Side-chain edits in a minibinder against a bacterial integrase

The starting design was an 89-residue minibinder whose second and third helices lay across the strands and neighbouring loops of a bacterial integrase.

Target sequence: MPRPDAVRRVKSYSAADGYVYQYYFFEGNRAQRSGSPGGEFTYAISTDRRSAFPFKIFVKQSALDAWAKLNGRPLTSSEEYAVAKMRLFQAFDEGSVQAPPDGQQAAEVLVDESNLEELLKQLGI

Starting binder: SGAVLRELERMMREVERLFREAQRKMGIPRDIYDFLLILFGTAYKGLDKAQRGEASPAEKERLRTVLRFIRHLLRFLLGADAREVEAAQ

This is the structural model for those sequences.
């Protein structure tokens, strides 16, 4: 999965939970979760300007394929990236983006068949 | 293990060298500089914990990921500067 150089900026998001998140897009890769393929999008997140942690969005390929069948075209790489980013903003607003406890793996959230179309509607797609 | 720790220490020295190079060759944009300081702070705390033998495998992997963030960001800055110079010809 290509990593768009044009999006390499540190940005801020003012979330509904009252926190301002700094976020930086690190990379997108093809990956799997329990044998299900998809796109893995990794961000560096800071909530307190003192520490940072990785946070991931996994976009299930099955959801992308189902959407493509219904809509007669695949999402572009840029659209998939935008969906992952919208999911991250949703997670910020839900207050579910936080550093994992010591000894635990990076937290992540999912884009699947249950939420893909709503995320795309928010993007105007 | 000691091999993982030595690798993390080597990565820390590498990103420190890249940081000095980026500062010397080009000014680092303020927002990126501030975020690099956050990443380095996180990395130093993680490395200190690993050096004390107190870091779990998952914590060592998080440290590796943070060091990869720093390295990629600095390489992007150093590579983008070189390409901008060539493109301006």
């Amino acid at each position: 999965m290509p990593r768009p150089d044009a999006v390499r900026r540190v940005k801020s998001y003012s979330a509904a939970d009252g926190y301002v998140y700094q976020y930086y897009f690190f990379e997108g890769n093809r990956a799997q979760r329990s044998g299900s393929p998809g796109g893995e999008f990794t961000y560096a997140i800071s909530t307190d300007r003192r520490s940072a942690f990785p946070f991931k969005i996994f976009v299930k390929q099955s959801a992308l394929d189902a959407w493509a069948k219904l809509n007669g075209r695949p999402l572009t790489s840029s659209e998939e990236y935008a969906v992952a980013k919208m999911r991250l903003f949703q997670a910020f607003d839900e207050g579910s983006v936080q550093a994992p406890p010591d000894g635990q793996q990076a937290a992540e959230v999912l884009v699947d068949e249950s939420n893909l179309e709503e995320l795309l509607k928010q993007l105007g797609i | 293990s000691g091999a993982v720790l030595r690798e993390l220490e080597r990565m820390m020295r590498e990103v420190e060298r890249l940081f000095r190079e980026a500062q010397r060759k080009m000014g680092i944009p303020r927002d990126i500089y501030d975020f690099l300081l956050i990443l380095f702070g996180t990395a130093y705390k993680g490395l200190d914990k690993a050096q004390r033998g107190e870091a779990s495998p998952a914590e060592k992997e998080r440290l590796r990921t943070v060091l990869r963030f720093i390295r990629h960001l600095l390489r992007f800055l150093l590579g983008a500067d070189a390409r901008e110079v060539e493109a301006a010809q």

All structures and outcomes here came from computation, and none was measured in an experiment.

The binder's Phe35 and Phe69 rested on the target's strands, where Tyr24, Phe26, Ala44 and Pro54 offered a largely nonpolar surface. To one side, binder Ile38 leaned on the target loop from Arg49 to Ala52. Salt bridges joined binder Lys49 to target Asp102 and binder Arg68 to target Glu27. Each trial edited the best design so far and was compared with it.

The first trial combined Ile32Thr and Phe35His in helix 2 and was expected to reduce affinity sharply. The variant could not be placed reliably on the target. Phe35 had packed against target Val10, Gln22, Tyr24 and Ala44, whereas Ile32 only grazed Val10. The more polar histidine was thus the likelier cause, although the edits were not separated.

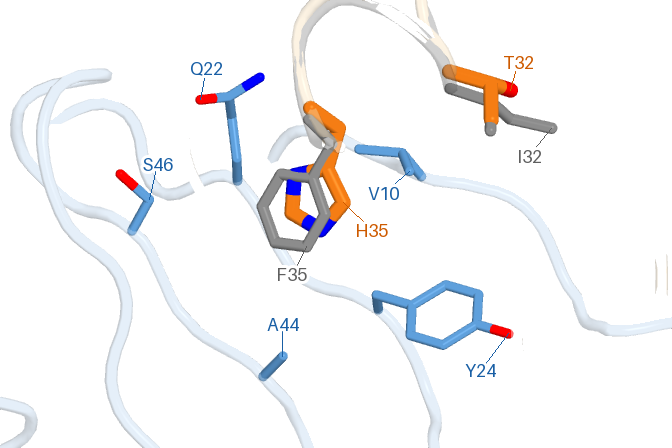
Phe35His and Ile32Thr laid onto the earlier design's pose, with old side chains gray, new ones orange, and target Val10, Gln22, Tyr24 and Ala44 blue. Dashes in these pictures mark polar contacts in a single prediction; the description keeps to bonds found in a majority of the models.

Val66Ile, in helix 3, was expected to enhance affinity and was kept. Valine had scarcely reached target Ala52, while isoleucine packed against it. The extra carbon probably filled a small gap without changing the position's branched, nonpolar character.

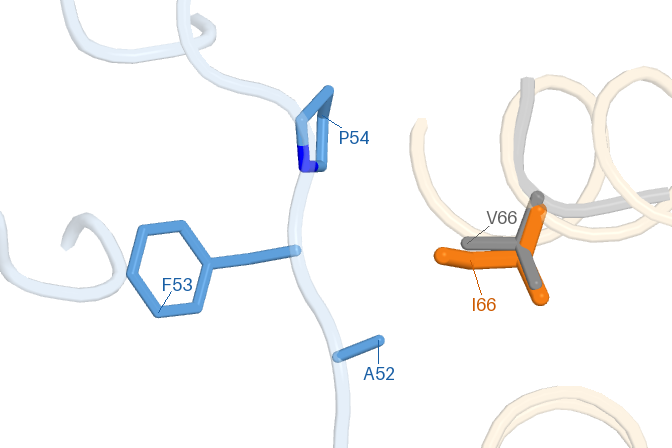
Val66Ile beside target Ala52, Phe53 and Pro54.

Phe69Trp, one turn along, was expected to hurt badly. Phenylalanine had fitted among target Phe26, Thr42, Ala44 and Pro54, but tryptophan yielded no trustworthy complex. Its double ring may have been too bulky for the space.

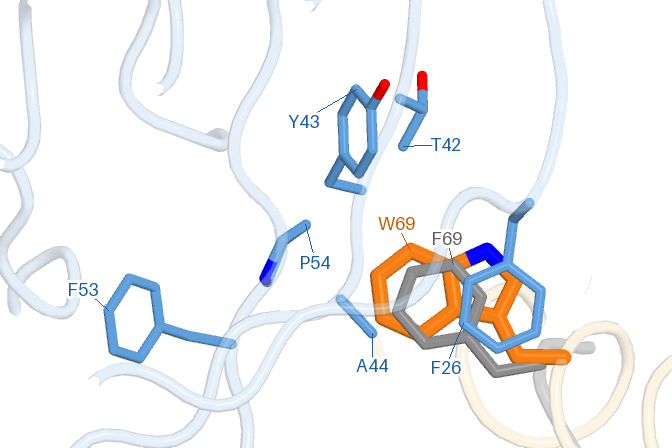
Phe69Trp among target Phe26, Thr42, Ala44 and Pro54.

With Arg62Trp and Arg68Trp together, a large loss of affinity was predicted, and the binder's placement became uncertain. On helix 3, Arg62 had touched target Pro100 and hydrogen-bonded to its backbone, while Arg68 had lain against target Phe26 and paired with Glu27. Rigid, uncharged rings were presumably poor substitutes, though either edit could have been responsible.

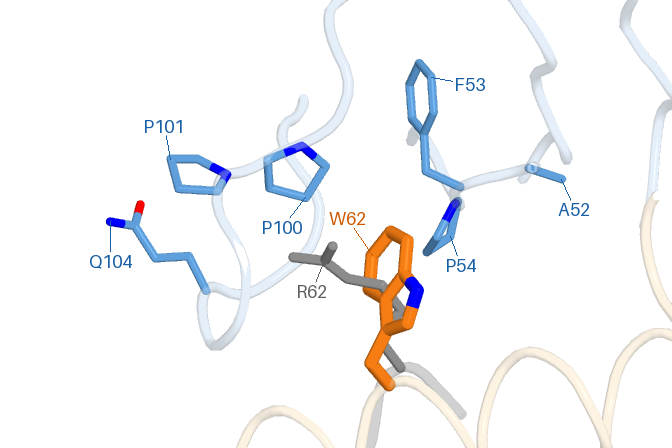
Arg62Trp near target Pro54, Pro100 and Pro101.

Gly79Ala was expected to leave affinity about the same and was not kept. Alanine generally suits a helix better than glycine, but neither made lasting contact with the target from this spot in helix 3.

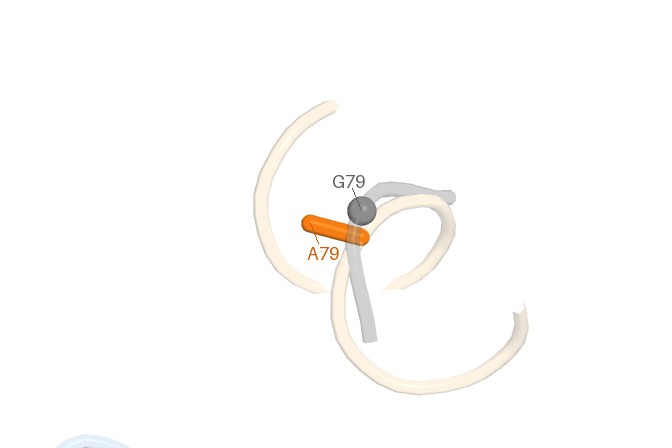
Gly79Ala, with no target residue close enough to draw.

Pairing Phe35Ala with Phe76Met was expected to reduce affinity greatly, and no dependable bound arrangement emerged. Phe76, in helix 3, had no steady target partner at this stage. Suspicion therefore fell on position 35, where a methyl group could hardly replace a ring spanning target Val10, Gln22, Tyr24 and Ala44.

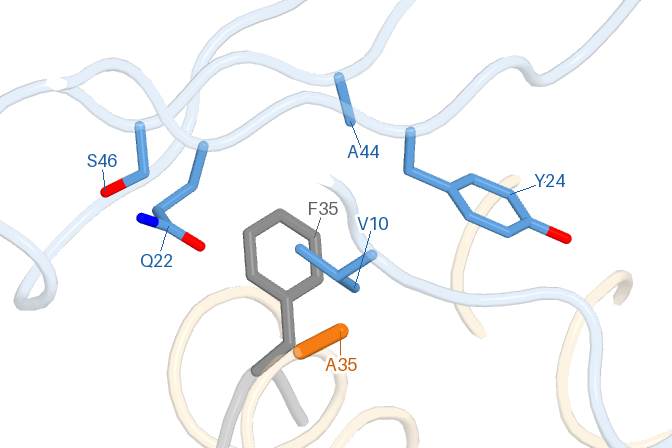
Phe35Ala facing target Val10, Gln22, Tyr24 and Ala44.

Leu73Ile was expected to help, and it joined the best design so far. Both isomers reached from helix 3 to target Tyr24, and elsewhere binder Asp31 gained a hydrogen bond to the backbone of target Val10. The different branching may have let the helices settle more favorably.

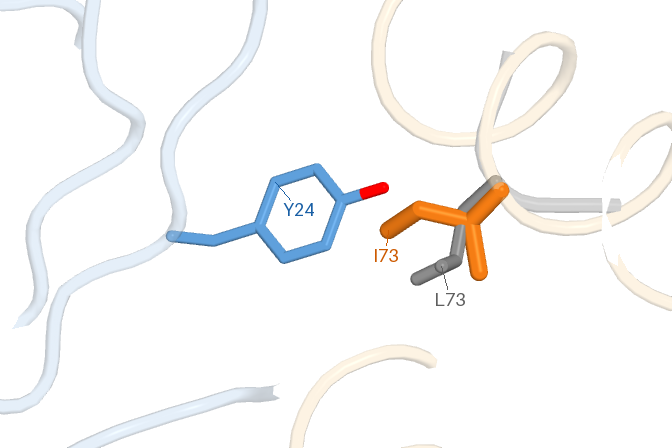
Leu73Ile against target Tyr24.

Next came Asp31Tyr with His72Ile, which was expected to hurt severely. In helix 2, Tyr31 touched target Arg9 but gave up the bond to Val10. In helix 3, Ile72 kept histidine's contact with target Phe26 but lost its packing against Arg8 and its hydrogen bond to Tyr24. Although binder Ile32 now reached Tyr24, the new packing apparently could not repay the lost polar contacts.

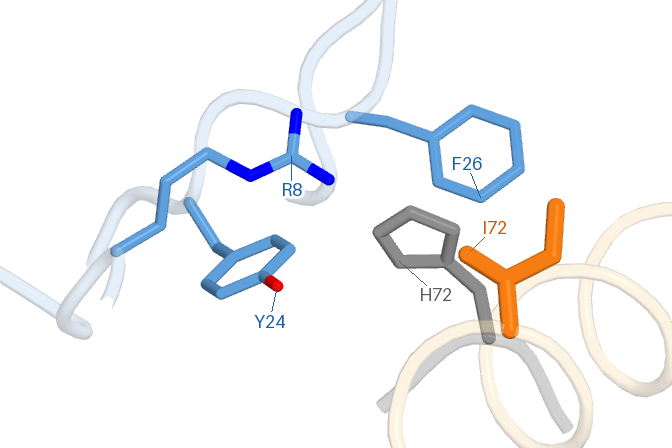
His72Ile with target Arg8, Tyr24 and Phe26.

Phe69Ile was expected to enhance affinity and was carried forward. The side chain still met target Phe26 and Ala44 but exchanged Thr42 and Pro54 for Tyr24. Binder Ile66 gained target Phe53 and Pro54, while binder Asp31 lost its backbone hydrogen bond. Taken with the tryptophan result, this suggested that a compact hydrophobe let helix 3 sit better on the strands.

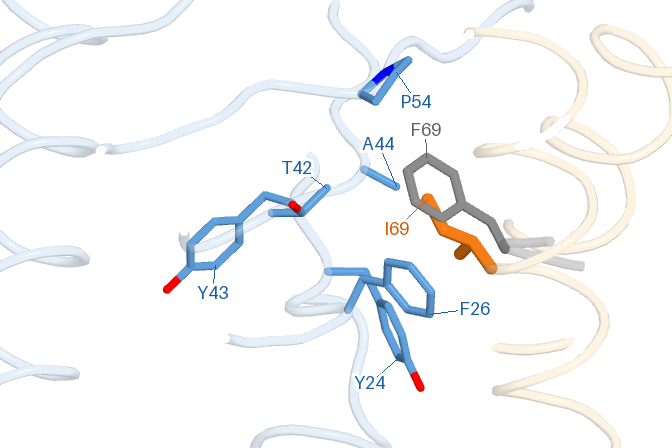
Phe69Ile amid target Tyr24, Phe26, Ala44 and Pro54.

The combination of Ile38Asp and Phe76Tyr was expected to reduce affinity. From helix 2, Ile38 had covered target Arg49 through Ala52, whereas aspartate turned to Ser46 and hydrogen-bonded there. Tyr76 touched target Arg8 just as Phe76 had. Lost loop packing seemed the likelier cause, despite some gains elsewhere, such as binder Leu39 meeting target Ala52.

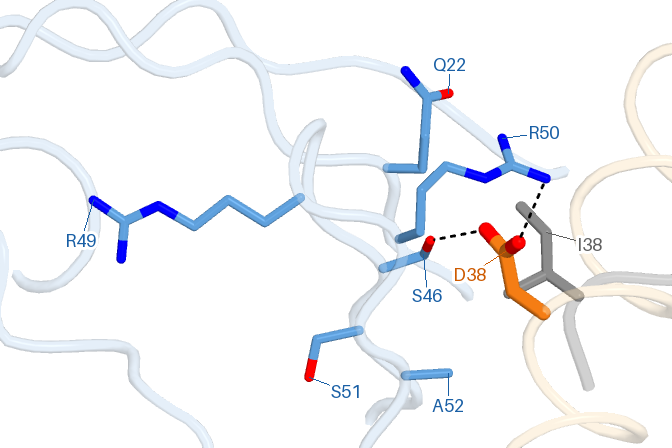
Ile38Asp beside target Ser46 and the Arg49 to Ala52 loop.

For Glu59Val, in helix 3, little change in affinity was expected, so glutamate stayed. Valine removed a negative charge close to target Asp102 while still touching that residue. Perhaps the repulsion had cost little because water screened it.

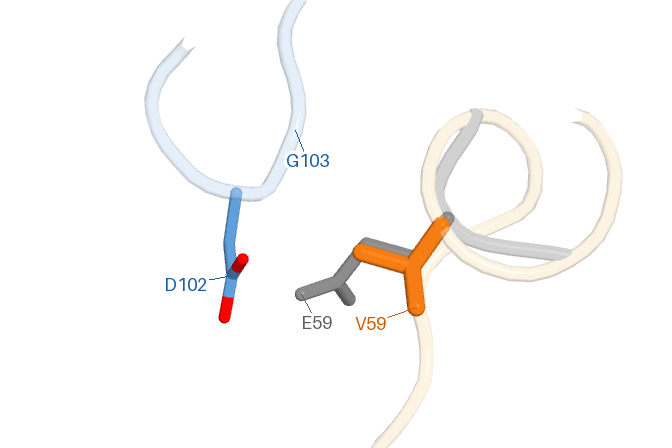
Glu59Val near target Asp102 and Gly103.

Phe35Pro with Lys49Arg, both in helix 2, was expected to hurt greatly and left no credible pose. Arginine could in principle have preserved lysine's salt bridge to target Asp102. Proline was the stronger suspect, since it removed the aromatic ring and lacks the backbone hydrogen that a regular helix needs.

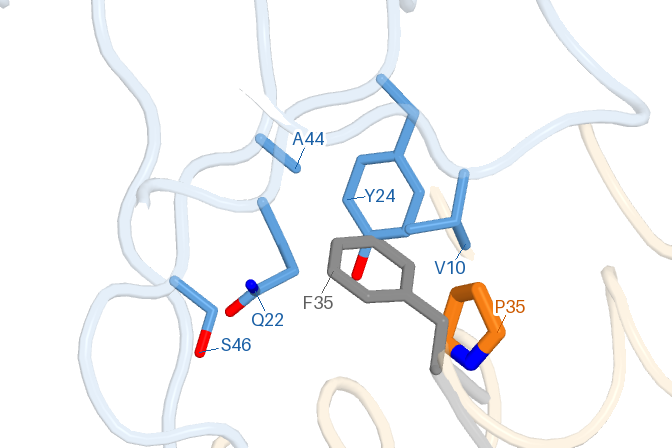
Phe35Pro opposite target Val10, Gln22, Tyr24 and Ala44.

Ile38Asn, made alone, was expected to reduce affinity. Asparagine hydrogen-bonded to target Ser46 and the backbones of Arg49 and Arg50, but its packing shrank to Arg50 and Ser51. Among other shifts, binder Ile66 lost target Phe53. As with aspartate, hydrogen bonds seemed a poor trade for nonpolar coverage, perhaps because polar groups must shed water to form them.

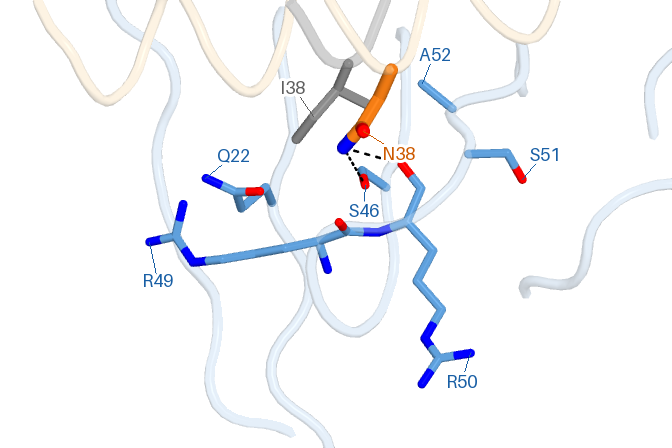
Ile38Asn with target Ser46, Arg49, Arg50 and Ser51.

Together, Gly27Glu and Ile73Met were expected to help, and both were retained. The binder's new Glu27, in a loop, found no steady partner. Met73 stayed against target Tyr24, and binder Asp31 packed against target Val10 and regained the bond to its backbone. Methionine's flexibility may have improved the fit, but neither edit was tested alone.

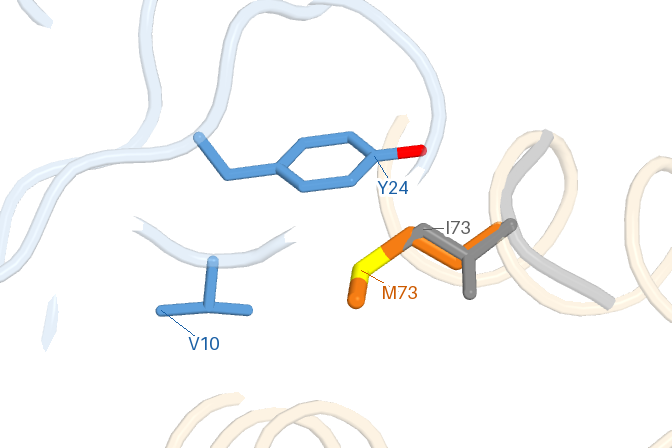
Ile73Met near target Val10 and Tyr24.

Phe76Glu and Asp81Tyr, late in helix 3, were expected to enhance affinity and entered the best design so far. Glu76 kept the contact with target Arg8, hydrogen-bonded to its backbone and reached Val7, while the previously idle position 81 now met target Pro2. The binder's loop also engaged: Met26 touched target Pro4, and Glu27 lay against target Arg3 and formed a backbone-to-backbone hydrogen bond with Pro2. The pair probably helped by securing the target's N-terminal segment.

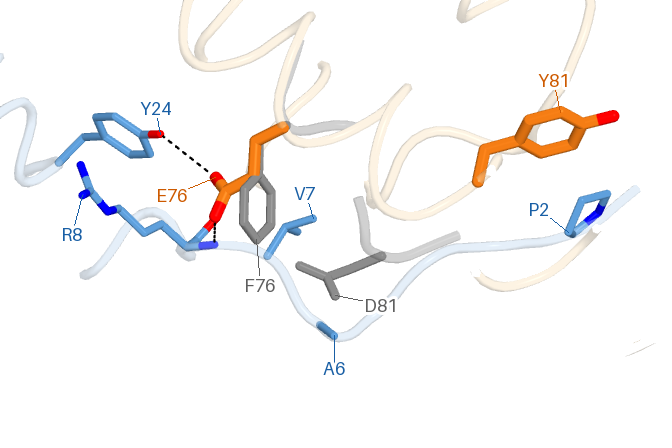
Phe76Glu and Asp81Tyr alongside target Pro2, Val7 and Arg8.

Arg62Thr was expected to make no real difference and was set aside. The shorter threonine held target Pro54 but lost Pro100, and binder Lys49 lost its salt bridge. New hydrogen bonds from binder Ser56 and Glu59 to the backbone of target Gly103 may have compensated.

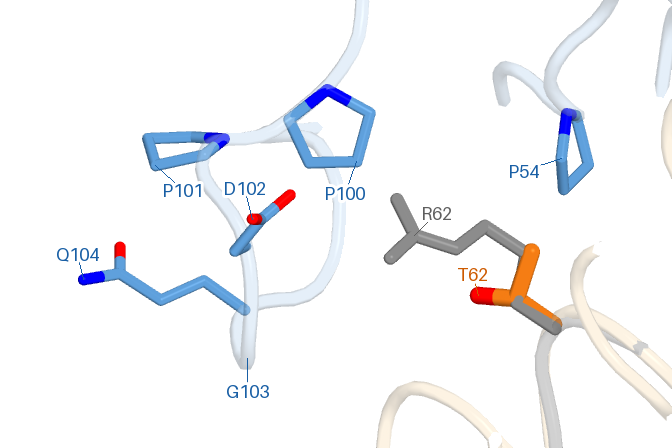
Arg62Thr near target Pro54, Pro100 and Gly103.

Arg68Met with Ala80Val left the expected affinity essentially unchanged, and neither was adopted. Met68 still lay against target Phe26 but could not pair with target Glu27. Farther along helix 3, Val80 added target Ala6 and Val7 to alanine's contact with Pro4. The loss and gain may have cancelled, or both may have been small.

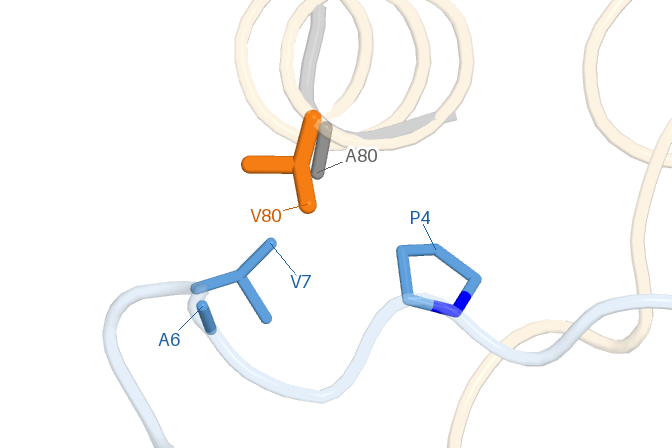
Ala80Val beside target Pro4, Ala6 and Val7.

Pro29Trp and Glu84Val together were expected to reduce affinity steeply. Pro29, in the binder's loop, had rested on target Arg3, whereas tryptophan only brushed Val7. In helix 3, Val84 lost glutamate's contact with target Pro4. Although binder Arg83 picked up Pro4, binder Met26 and Glu27 released the N-terminal segment, which plausibly explained the decline.

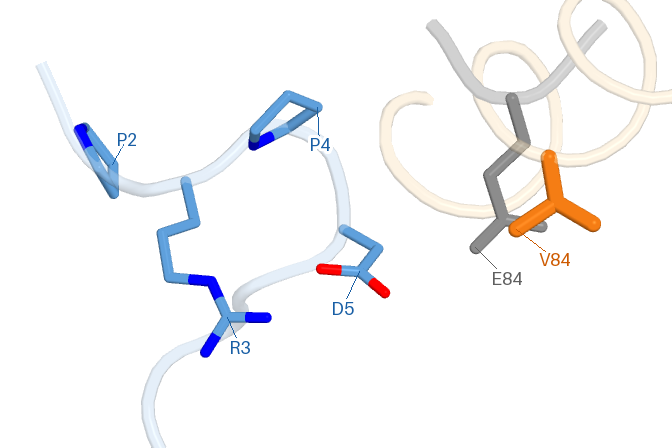
Glu84Val with target Pro2, Arg3, Pro4 and Asp5.

The best design overall came from the Phe76Glu and Asp81Tyr trial and also carried Gly27Glu, Val66Ile, Phe69Ile and Leu73Met relative to the start. It was predicted to bind far better than the starting design, with a confidently modelled interface.

Final binder: SGAVLRELERMMREVERLFREAQRKMEIPRDIYDFLLILFGTAYKGLDKAQRGEASPAEKERLRTILRIIRHMLRELLGAYAREVEAAQ

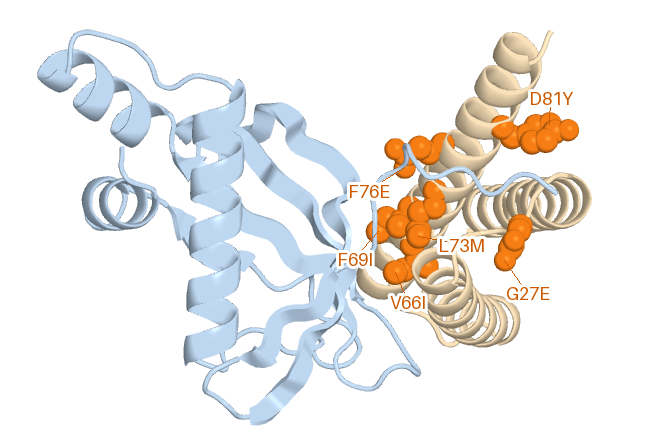
The whole final complex, with the target pale blue, the binder pale orange and side chains that differ from the start as orange spheres.

The predictions favored a nonpolar centre on the binder: phenylalanine at 35, isoleucine at 66 and 69, and methionine at 73, together covering target Tyr24, Phe26, Ala44, Phe53 and Pro54. Isoleucine at 38 suited the loop from Arg49 to Ala52. Around that centre, they favored hydrogen bonds from binder Asp31, His72 and Glu76, and a hold on the target's N-terminal segment through Tyr81 and the loop from 26 to 29, though this evidence came from paired edits. The charges at binder positions 59, 62 and 68 appeared more negotiable.

By the same predictions, the things to avoid were polar side chains at 38, tryptophan at 69 or at 62 and 68 together, and changes that loosened the binder's loop from the target. Replacing Phe35 also looked unwise, since every variant that did so, each with a second edit, fared far worse.